Edits to a minibinder against a YcxB-like protein

The target is a YcxB-like protein domain-containing protein from Levilactobacillus.

Target sequence: MEDEPMTVTLEYTLSDVRQLFWHTTGRSLLALLTPLWIILTCTEYYTALLPLGWISGETIVLVVAEIGYITYYGNRWAHQYLQQWRNVWDGPTTFAFFDDRVVMHYFNEKTTIYYQQLYRVKKTHSAFYLRLNRHRTLLFRKRELPIDLRRFLTRLAKTRH

Starting binder: SPPPPSPSEAFARRLRLFAKIMKLVGSYIDKNPGRSFGSVEDDTPEEKLLDELLKAVQDYLDN

The two are predicted to dock like this:
Amino acid sequence: MEDEPMTVTLEYTLSDVRQLFWHTTGRSLLALLTPLWIILTCTEYYTALLPLGWISGETIVLVVAEIGYITYYGNRWAHQYLQQWRNVWDGPTTFAFFDDRVVMHYFNEKTTIYYQQLYRVKKTHSAFYLRLNRHRTLLFRKRELPIDLRRFLTRLAKTRH
Amino acid sequence: SPPPPSPSEAFARRLRLFAKIMKLVGSYIDKNPGRSFGSVEDDTPEEKLLDELLKAVQDYLDN
């Protein structure tokens, strides 16, 4: 019973990798940089006596441009991530979850990742992220997972840091 | 004390700061693919980015 893995076969898209970027890095960068521009606007209003309308308009333009630049870098990140994990992202990949490891099967290759090696297991509203290290993360969308596997990954997220 | 900058001069200053900040952020993303921002025991790249951002902002405000 415990030796039988829970399996799922997934096929990822570029959109999934972009979502991964925004969850891991992009949202945090926006949360850092956007308040910075707001603070600078307030500082310039009080110290340089520039018209608030001009400063506010320019700040909005710069925040919009910041989002565009981060999106550009996020797309480059997504392409680099796909190159590193091409076999996982280039077609269906079967994941077999054992008690102590997950085995990835694609074509005639397999890769074994022990849960002790995971940097962190994170559960969000829509997905589980299994972080192998600072640079590699496996994404599992909840809607594609059977209930048994969702329960297992939830337990794993609670017991693994 | 210098006169207040014109709106075009003020915008040029902010554009230079914006370009510097985006260059720092881009470099961070390129050197750290797949990394979650500020979420781990080793925050050295995030600390370096924050330090560089604060220096750029301080230089801008001191100018």
């Amino acid at each position: 019973m415990e030796d039988e893995p829970m399996t799922v076969t997934l096929e990822y898209t570029l959109s999934d990798v972009r979502q991964l970027f925004w969850h891991t890095t992009g949202r945090s960068l926006l949360a850092l940089l956007t308040p910075l521009w707001i603070i600078l606007t307030c500082t310039e209003y009080y110290t340089a006596l520039l018209p608030l309308g001009w400063i506010s308009g320019e700040t909005i333009v710069l925040v919009v441009a910041e989002i565009g630049y981060i999106t550009y870098y996020g797309n480059r990140w997504a392409h680099q991530y796909l190159q590193q994990w091409r076999n996982v992202w280039d077609g269906p990949t079967t994941f077999a979850f054992f008690d102590d490891r997950v085995v990835m099967h694609y074509f005639n290759e397999k890769t074994t990742i022990y849960y002790q090696q995971l940097y962190r297991v994170k559960k969000t509203h829509s997905a589980f992220y299994l972080r192998l290290n600072r640079h590699r993360t496996l994404l599992f969308r909840k809607r594609e997972l059977p209930i048994d596997l969702r329960r297992f990954l939830t337990r794993l997220a609670k017991t693994r840091h | 004390s210098p006169p207040p900058p014109s709106p075009s001069e003020a915008f040029a200053r902010r554009l230079r700061l914006f370009a510097k900040i985006m260059k720092l952020v881009g470099s961070y993303i390129d050197k750290n693919p797949g990394r979650s921002f500020g979420s781990v025991e080793d925050d050295t790249p995030e600390e370096k980015l924050l330090d560089e951002l604060l220096k750029a902002v301080q230089d801008y405000l001191d100018n």

All structures here are computer models, and every effect on binding is predicted from them rather than measured.

Step 1. The edit I29E replaces an isoleucine in the binder's first helix that rests against the target's Phe21, Leu29, Tyr73 and Trp77. Predicted affinity falls, and the edit is dropped. Glutamate keeps only the contact with Tyr73, probably because a charged group is poorly suited to this largely aromatic patch.

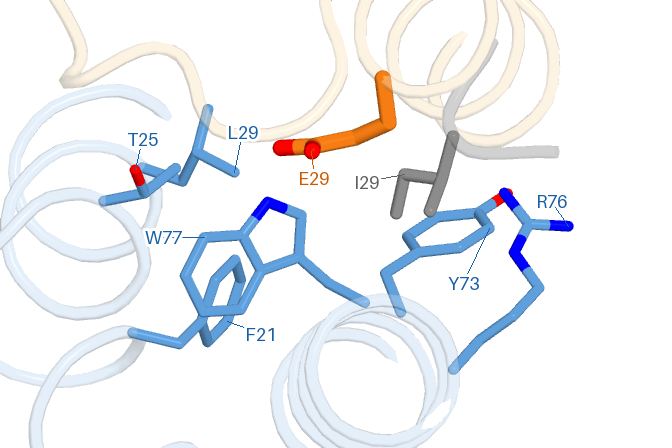
The edit I29E near target Phe21, Leu29, Tyr73 and Trp77, with the old side chain gray, the new one orange and target residues blue. Only one of the repeated predictions is pictured each time, with dashes for its possible hydrogen bonds; the text goes by what most predictions agree on, which may be fewer bonds.

Step 2. D30E lengthens the binder's neighboring aspartate, which forms a salt bridge with target Arg76. The design ranks about the same, so Asp30 stays. Glutamate preserves the bridge and also reaches target Tyr73, suggesting that either acid fits.

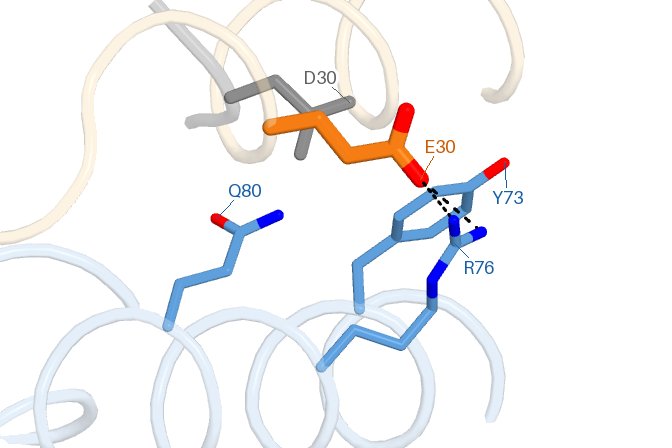
D30E with target Tyr73, Arg76 and Gln80.

Step 3. F37T alters the binder's loop, where Phe37 lies against target Ser28, Leu29 and Leu32 and makes a backbone-to-backbone hydrogen bond with Thr24. Computed binding goes down, and the edit is discarded. Threonine only grazes Ser28, and binder Arg35 loses its backbone hydrogen bond to target Thr25. The small polar side chain probably cannot replace the ring's nonpolar surface.

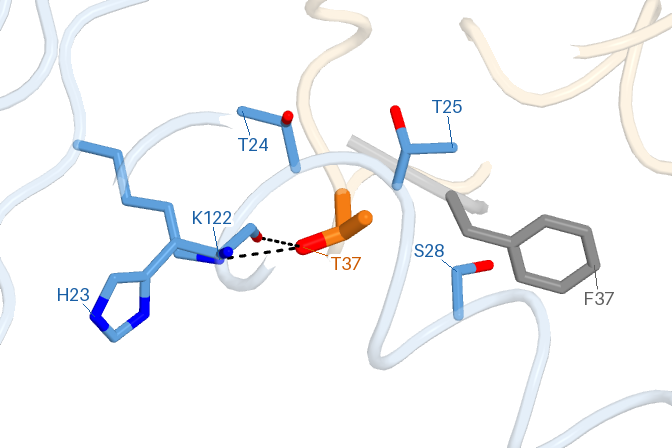
F37T with target Thr24, Thr25 and Ser28, the old binder superimposed on the new pose.

Step 4. L17H, F37A and L61R change that phenylalanine together with binder leucines that touch target Trp37 and Leu40, respectively. The design ranks far worse and is set aside. The model cannot place it reliably, so its contacts are unknown. Losing so much hydrophobic surface is a plausible cause, but no single edit can be blamed.

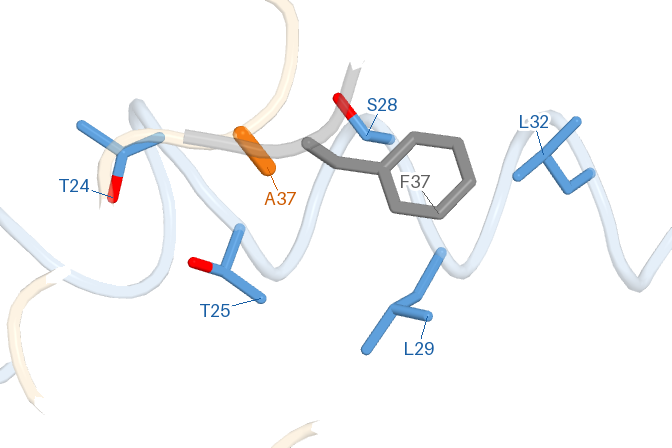
F37A with target Thr24, Ser28, Leu29 and Leu32.

Step 5. N32I replaces a binder loop asparagine that only brushes target His135. Predicted affinity holds level, and the starting design remains the best design so far. Isoleucine meets target Phe21, Thr25 and Trp77, but the binder shifts and loses backbone hydrogen bonds to target Thr24 and Thr25. Gain and loss may cancel.

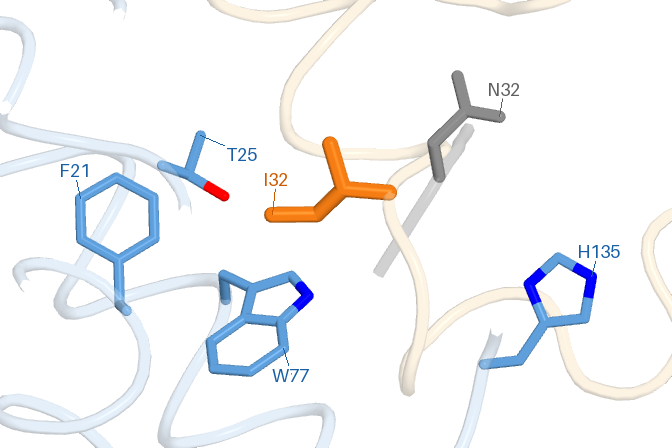
N32I with target Phe21, Thr25, Trp77 and His135.

Step 6. A10G removes a methyl group from the first helix that lightly touches target Leu50. The ranking is essentially unchanged, and Ala10 stays. Glycine has no lasting contact, while binder Arg13 gains a salt bridge with target Glu44. The methyl seems to contribute little.

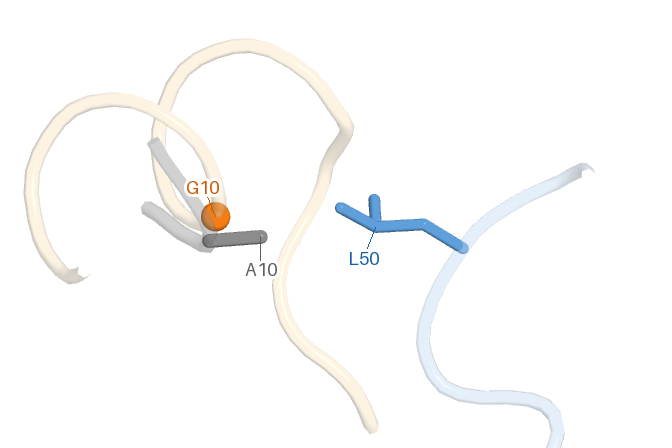
A10G with target Leu50.

Step 7. A19K puts lysine at a first-helix position that has no persistent contact with the target. Predicted affinity rises, making this the best design so far. Lysine makes no persistent contact either, so the contacts do not explain the gain.

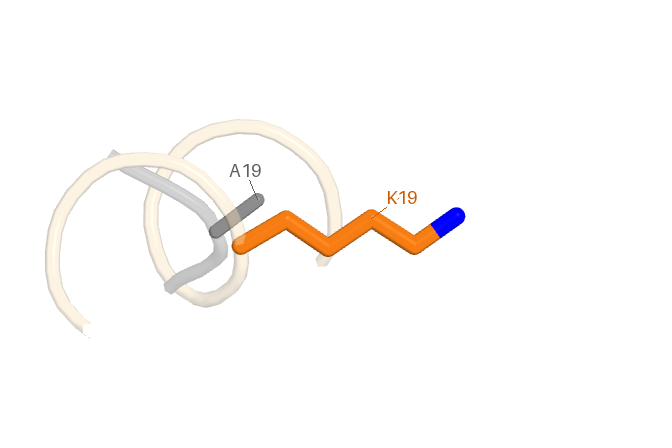
A19K, with no target residue near enough to be drawn.

Step 8. K55F replaces a lysine in the binder's second helix that does not steadily engage the target. Computed binding goes up, and the edit is carried forward with A19K. The ring lies against target Tyr119, Arg131 and Arg134, a setting that may suit it because aromatic faces pair well with tyrosine and arginine. The binder also shifts, losing several hydrogen bonds while its Arg14, Val25 and Pro33 gain contacts with target Leu40, Leu29 and Trp77, respectively. The benefit may therefore extend beyond the ring itself.

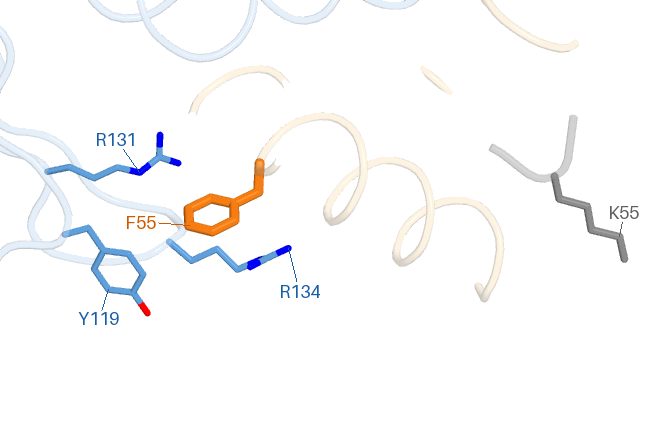
K55F with target Tyr119, Arg131 and Arg134, the old binder superimposed on the new pose.

Step 9. L53I changes the branching of a second-helix leucine that now sits against target Leu32. The design ranks worse than the best design so far and is not kept. Isoleucine only skims target Leu32, Leu33 and Leu36, and as the binder moves, its Phe11, Arg14 and Ile21 lose contacts with target leucines. The cost may come from this movement more than from isoleucine itself.

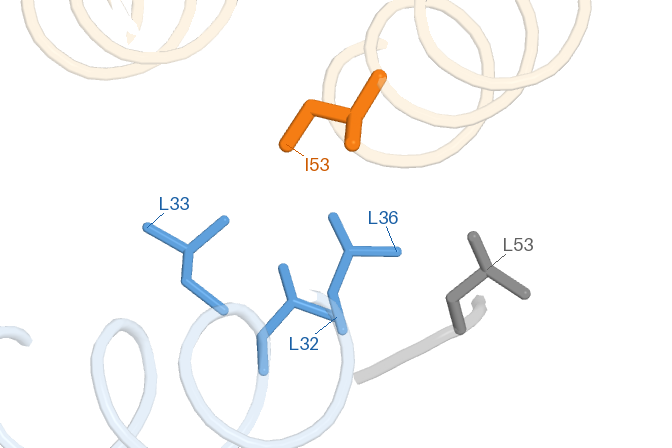
L53I with target Leu32, Leu33 and Leu36, the old binder superimposed on the new pose.

Step 10. L15R, F37D and L61V come together. In the current pose, binder Leu15 grazes target Leu62, Phe37 rests among target Tyr81, Gln84, Trp85 and Trp89, and binder Leu61 meets target Arg27. Predicted affinity falls sharply, and the edits are dropped. Arg15 forms a salt bridge with target Glu58, but Asp37 and Val61 hold no steady contact and the binder shifts. The lost packing probably outweighs the new bridge, though the effects cannot be separated.

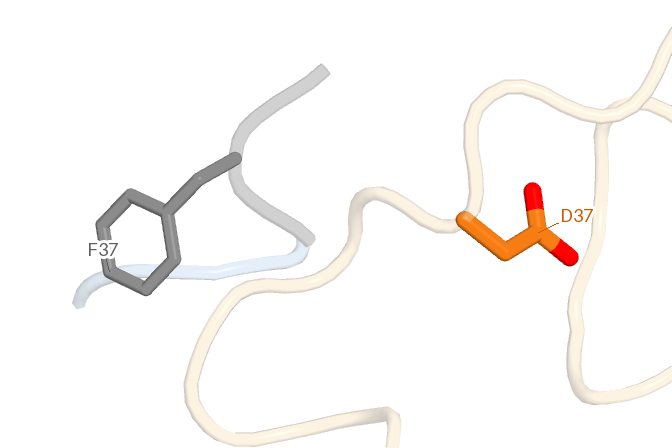
F37D, the old binder superimposed on the new pose, with no target residue near enough to be drawn.

Step 11. P7I, F18Y and N32H alter binder Pro7, which touches target Leu50; Phe18, set against target Trp37, Leu62, Ala65, Glu66 and Tyr69; and Asn32, now just brushing target Thr25 and Trp77. Computed binding stays about level, and none is adopted. Ile7 meets target Trp54, and His32 meets Trp77 and His135. Tyr18 hydrogen-bonds to the target backbone at Leu62 and Glu66 but loses Ala65 and Tyr69, which may be an even trade.

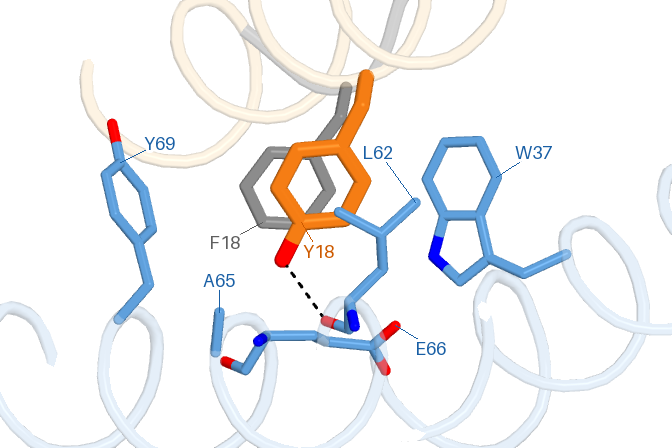
F18Y with target Trp37, Leu62, Ala65, Glu66 and Tyr69.

Step 12. D30Q, P33E and E52Q affect binder Asp30 and Glu52, salt-bridged to target Arg76 and Arg134, and Pro33, which lies on target Trp77 and Gln80. The design ranks far worse and is discarded. Both bridges disappear, Glu33 keeps only Trp77, and the binder shifts. Neutral amides are likely poor substitutes for acids beside these arginines, although losing proline's rigidity could also matter.

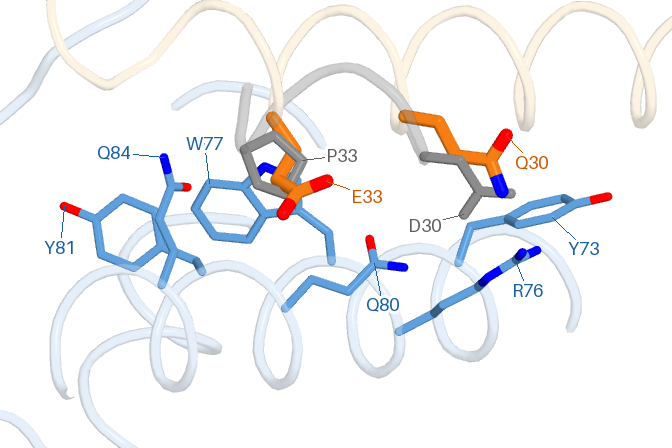
P33E and D30Q with target Arg76, Trp77 and Gln80.

Step 13. Q58H replaces a second-helix glutamine that touches target Thr24 and hydrogen-bonds to its backbone and to Arg131. Predicted affinity barely moves, so the edit is not kept. His58 hydrogen-bonds to target Arg27 and Arg131, and through its backbone to Ser28. The bond to Thr24 is lost and the binder's loop trades some contacts for others, apparently without net benefit.

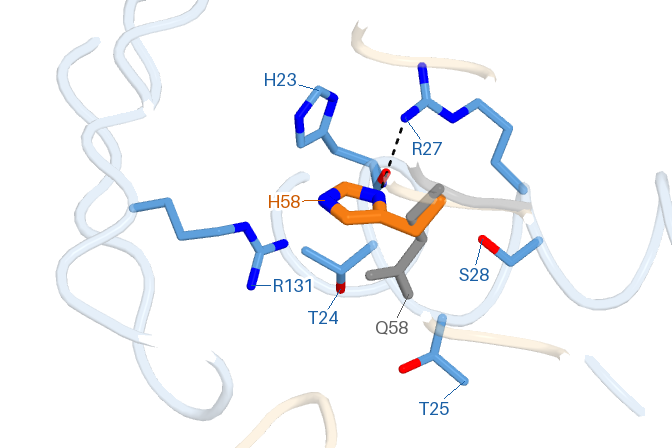
Q58H with target Thr24, Arg27, Ser28 and Arg131.

Step 14. F11L, N32V and V57A change binder Phe11, which lies on target Glu58 and Leu62; the loosely engaged Asn32; and Val57, which meets target Ser28 and Leu32. Computed binding goes down, and the edits are dropped. Val32 settles against target Trp77, but Leu11 loses Leu62 and Ala57 loses Leu32. The smaller side chains probably leave these target leucines less well covered, though neither is tested alone.

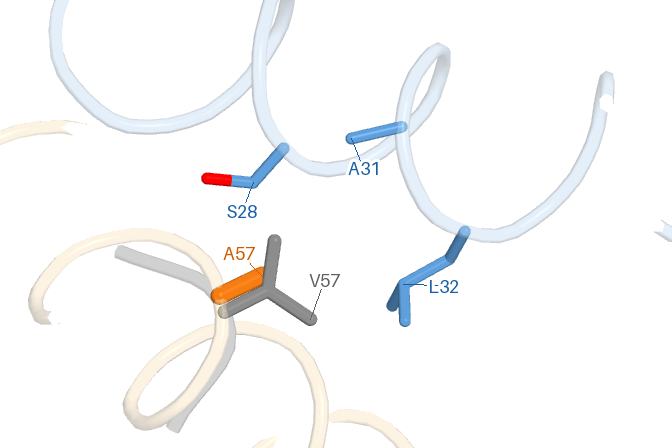
V57A with target Ser28, Ala31 and Leu32.

Step 15. F37L exchanges the binder's loop phenylalanine, still beside target Tyr81, Gln84, Trp85 and Trp89, for leucine. Predicted affinity falls steeply, and Phe37 stays. Leucine lands instead on target Ser28, Leu29 and Leu32, and in the shifted pose binder Pro7, Arg14 and Ile21 lose contacts with target leucines. Hydrophobicity alone seems insufficient here, and the ring's size or flat shape may matter.

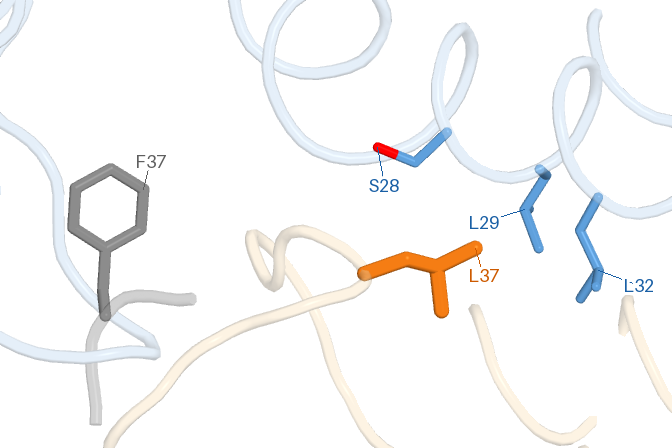
F37L with target Ser28, Leu29 and Leu32, the old binder superimposed on the new pose.

Step 16. D43S, L53I and Q58H combine a change at binder loop residue Asp43, which has no steady target contact, with edits to Leu53, against target Leu32, and Gln58, beside target Thr24 and Arg131. The design ranks better, and all three are kept. Ser43 stays clear of the target, Ile53 this time holds on to Leu32, and His58 repeats the hydrogen bonds of step 13 while also touching target His23. Alone, L53I ranks worse and Q58H about the same, so the gain may come from D43S or from the combination. The contacts do not settle which.

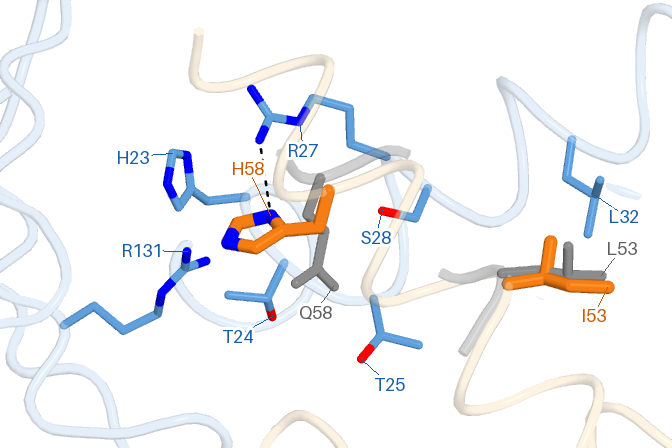
Q58H and L53I with target His23, Thr24, Arg27, Ser28, Leu32 and Arg131.

The best design overall carries A19K, D43S, L53I, K55F and Q58H. It ranks far better than the starting binder, and its interface is modelled with confidence.

Final binder: SPPPPSPSEAFARRLRLFKKIMKLVGSYIDKNPGRSFGSVEDSTPEEKLLDEILFAVHDYLDN

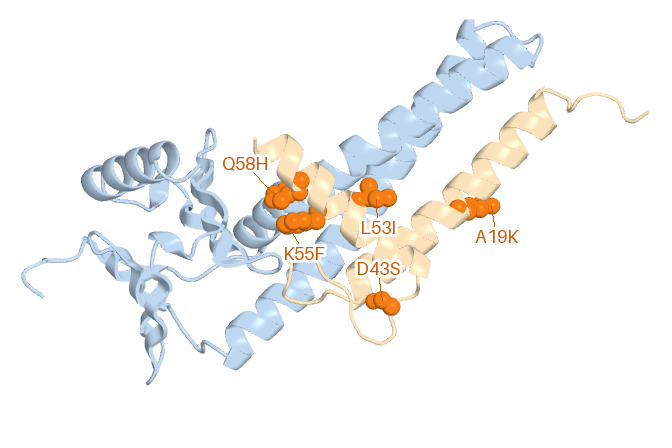
The whole final complex, with the target pale blue, the binder pale orange and the side chains that differ from the start as orange spheres.

The predictions favor a binder that covers the target's helices with nonpolar side chains. In the first helix, Phe11 meets target Leu62, and Leu17, Phe18 and Ile21 gather around target Trp37. Binder position 29 is better served by isoleucine than glutamate against target Phe21, Tyr73 and Trp77. In the loop, every design that replaces Phe37 ranks worse, although its partners vary with the pose and are finally target Thr24, Thr25 and His135. In the second helix, phenylalanine is favored at position 55, beside target Arg131 and Arg134, while Ile53 and His58 are supported only in combination with Ser43. Lys19 is favored without an evident contact.

The favored design also matches the target's charges. Binder Arg14 pairs with target Glu44 and Glu58, and an acid at binder position 30 pairs with Arg76. Binder Asp51, Glu52, Asp59 and Asp62 face the target's cluster of Arg27, Arg120, Arg131 and Arg134. The predictions argue against placing a charge in the aromatic patch or replacing the loop phenylalanine and, less directly, against shrinking the packing residues or neutralizing the acids at positions 30 and 52.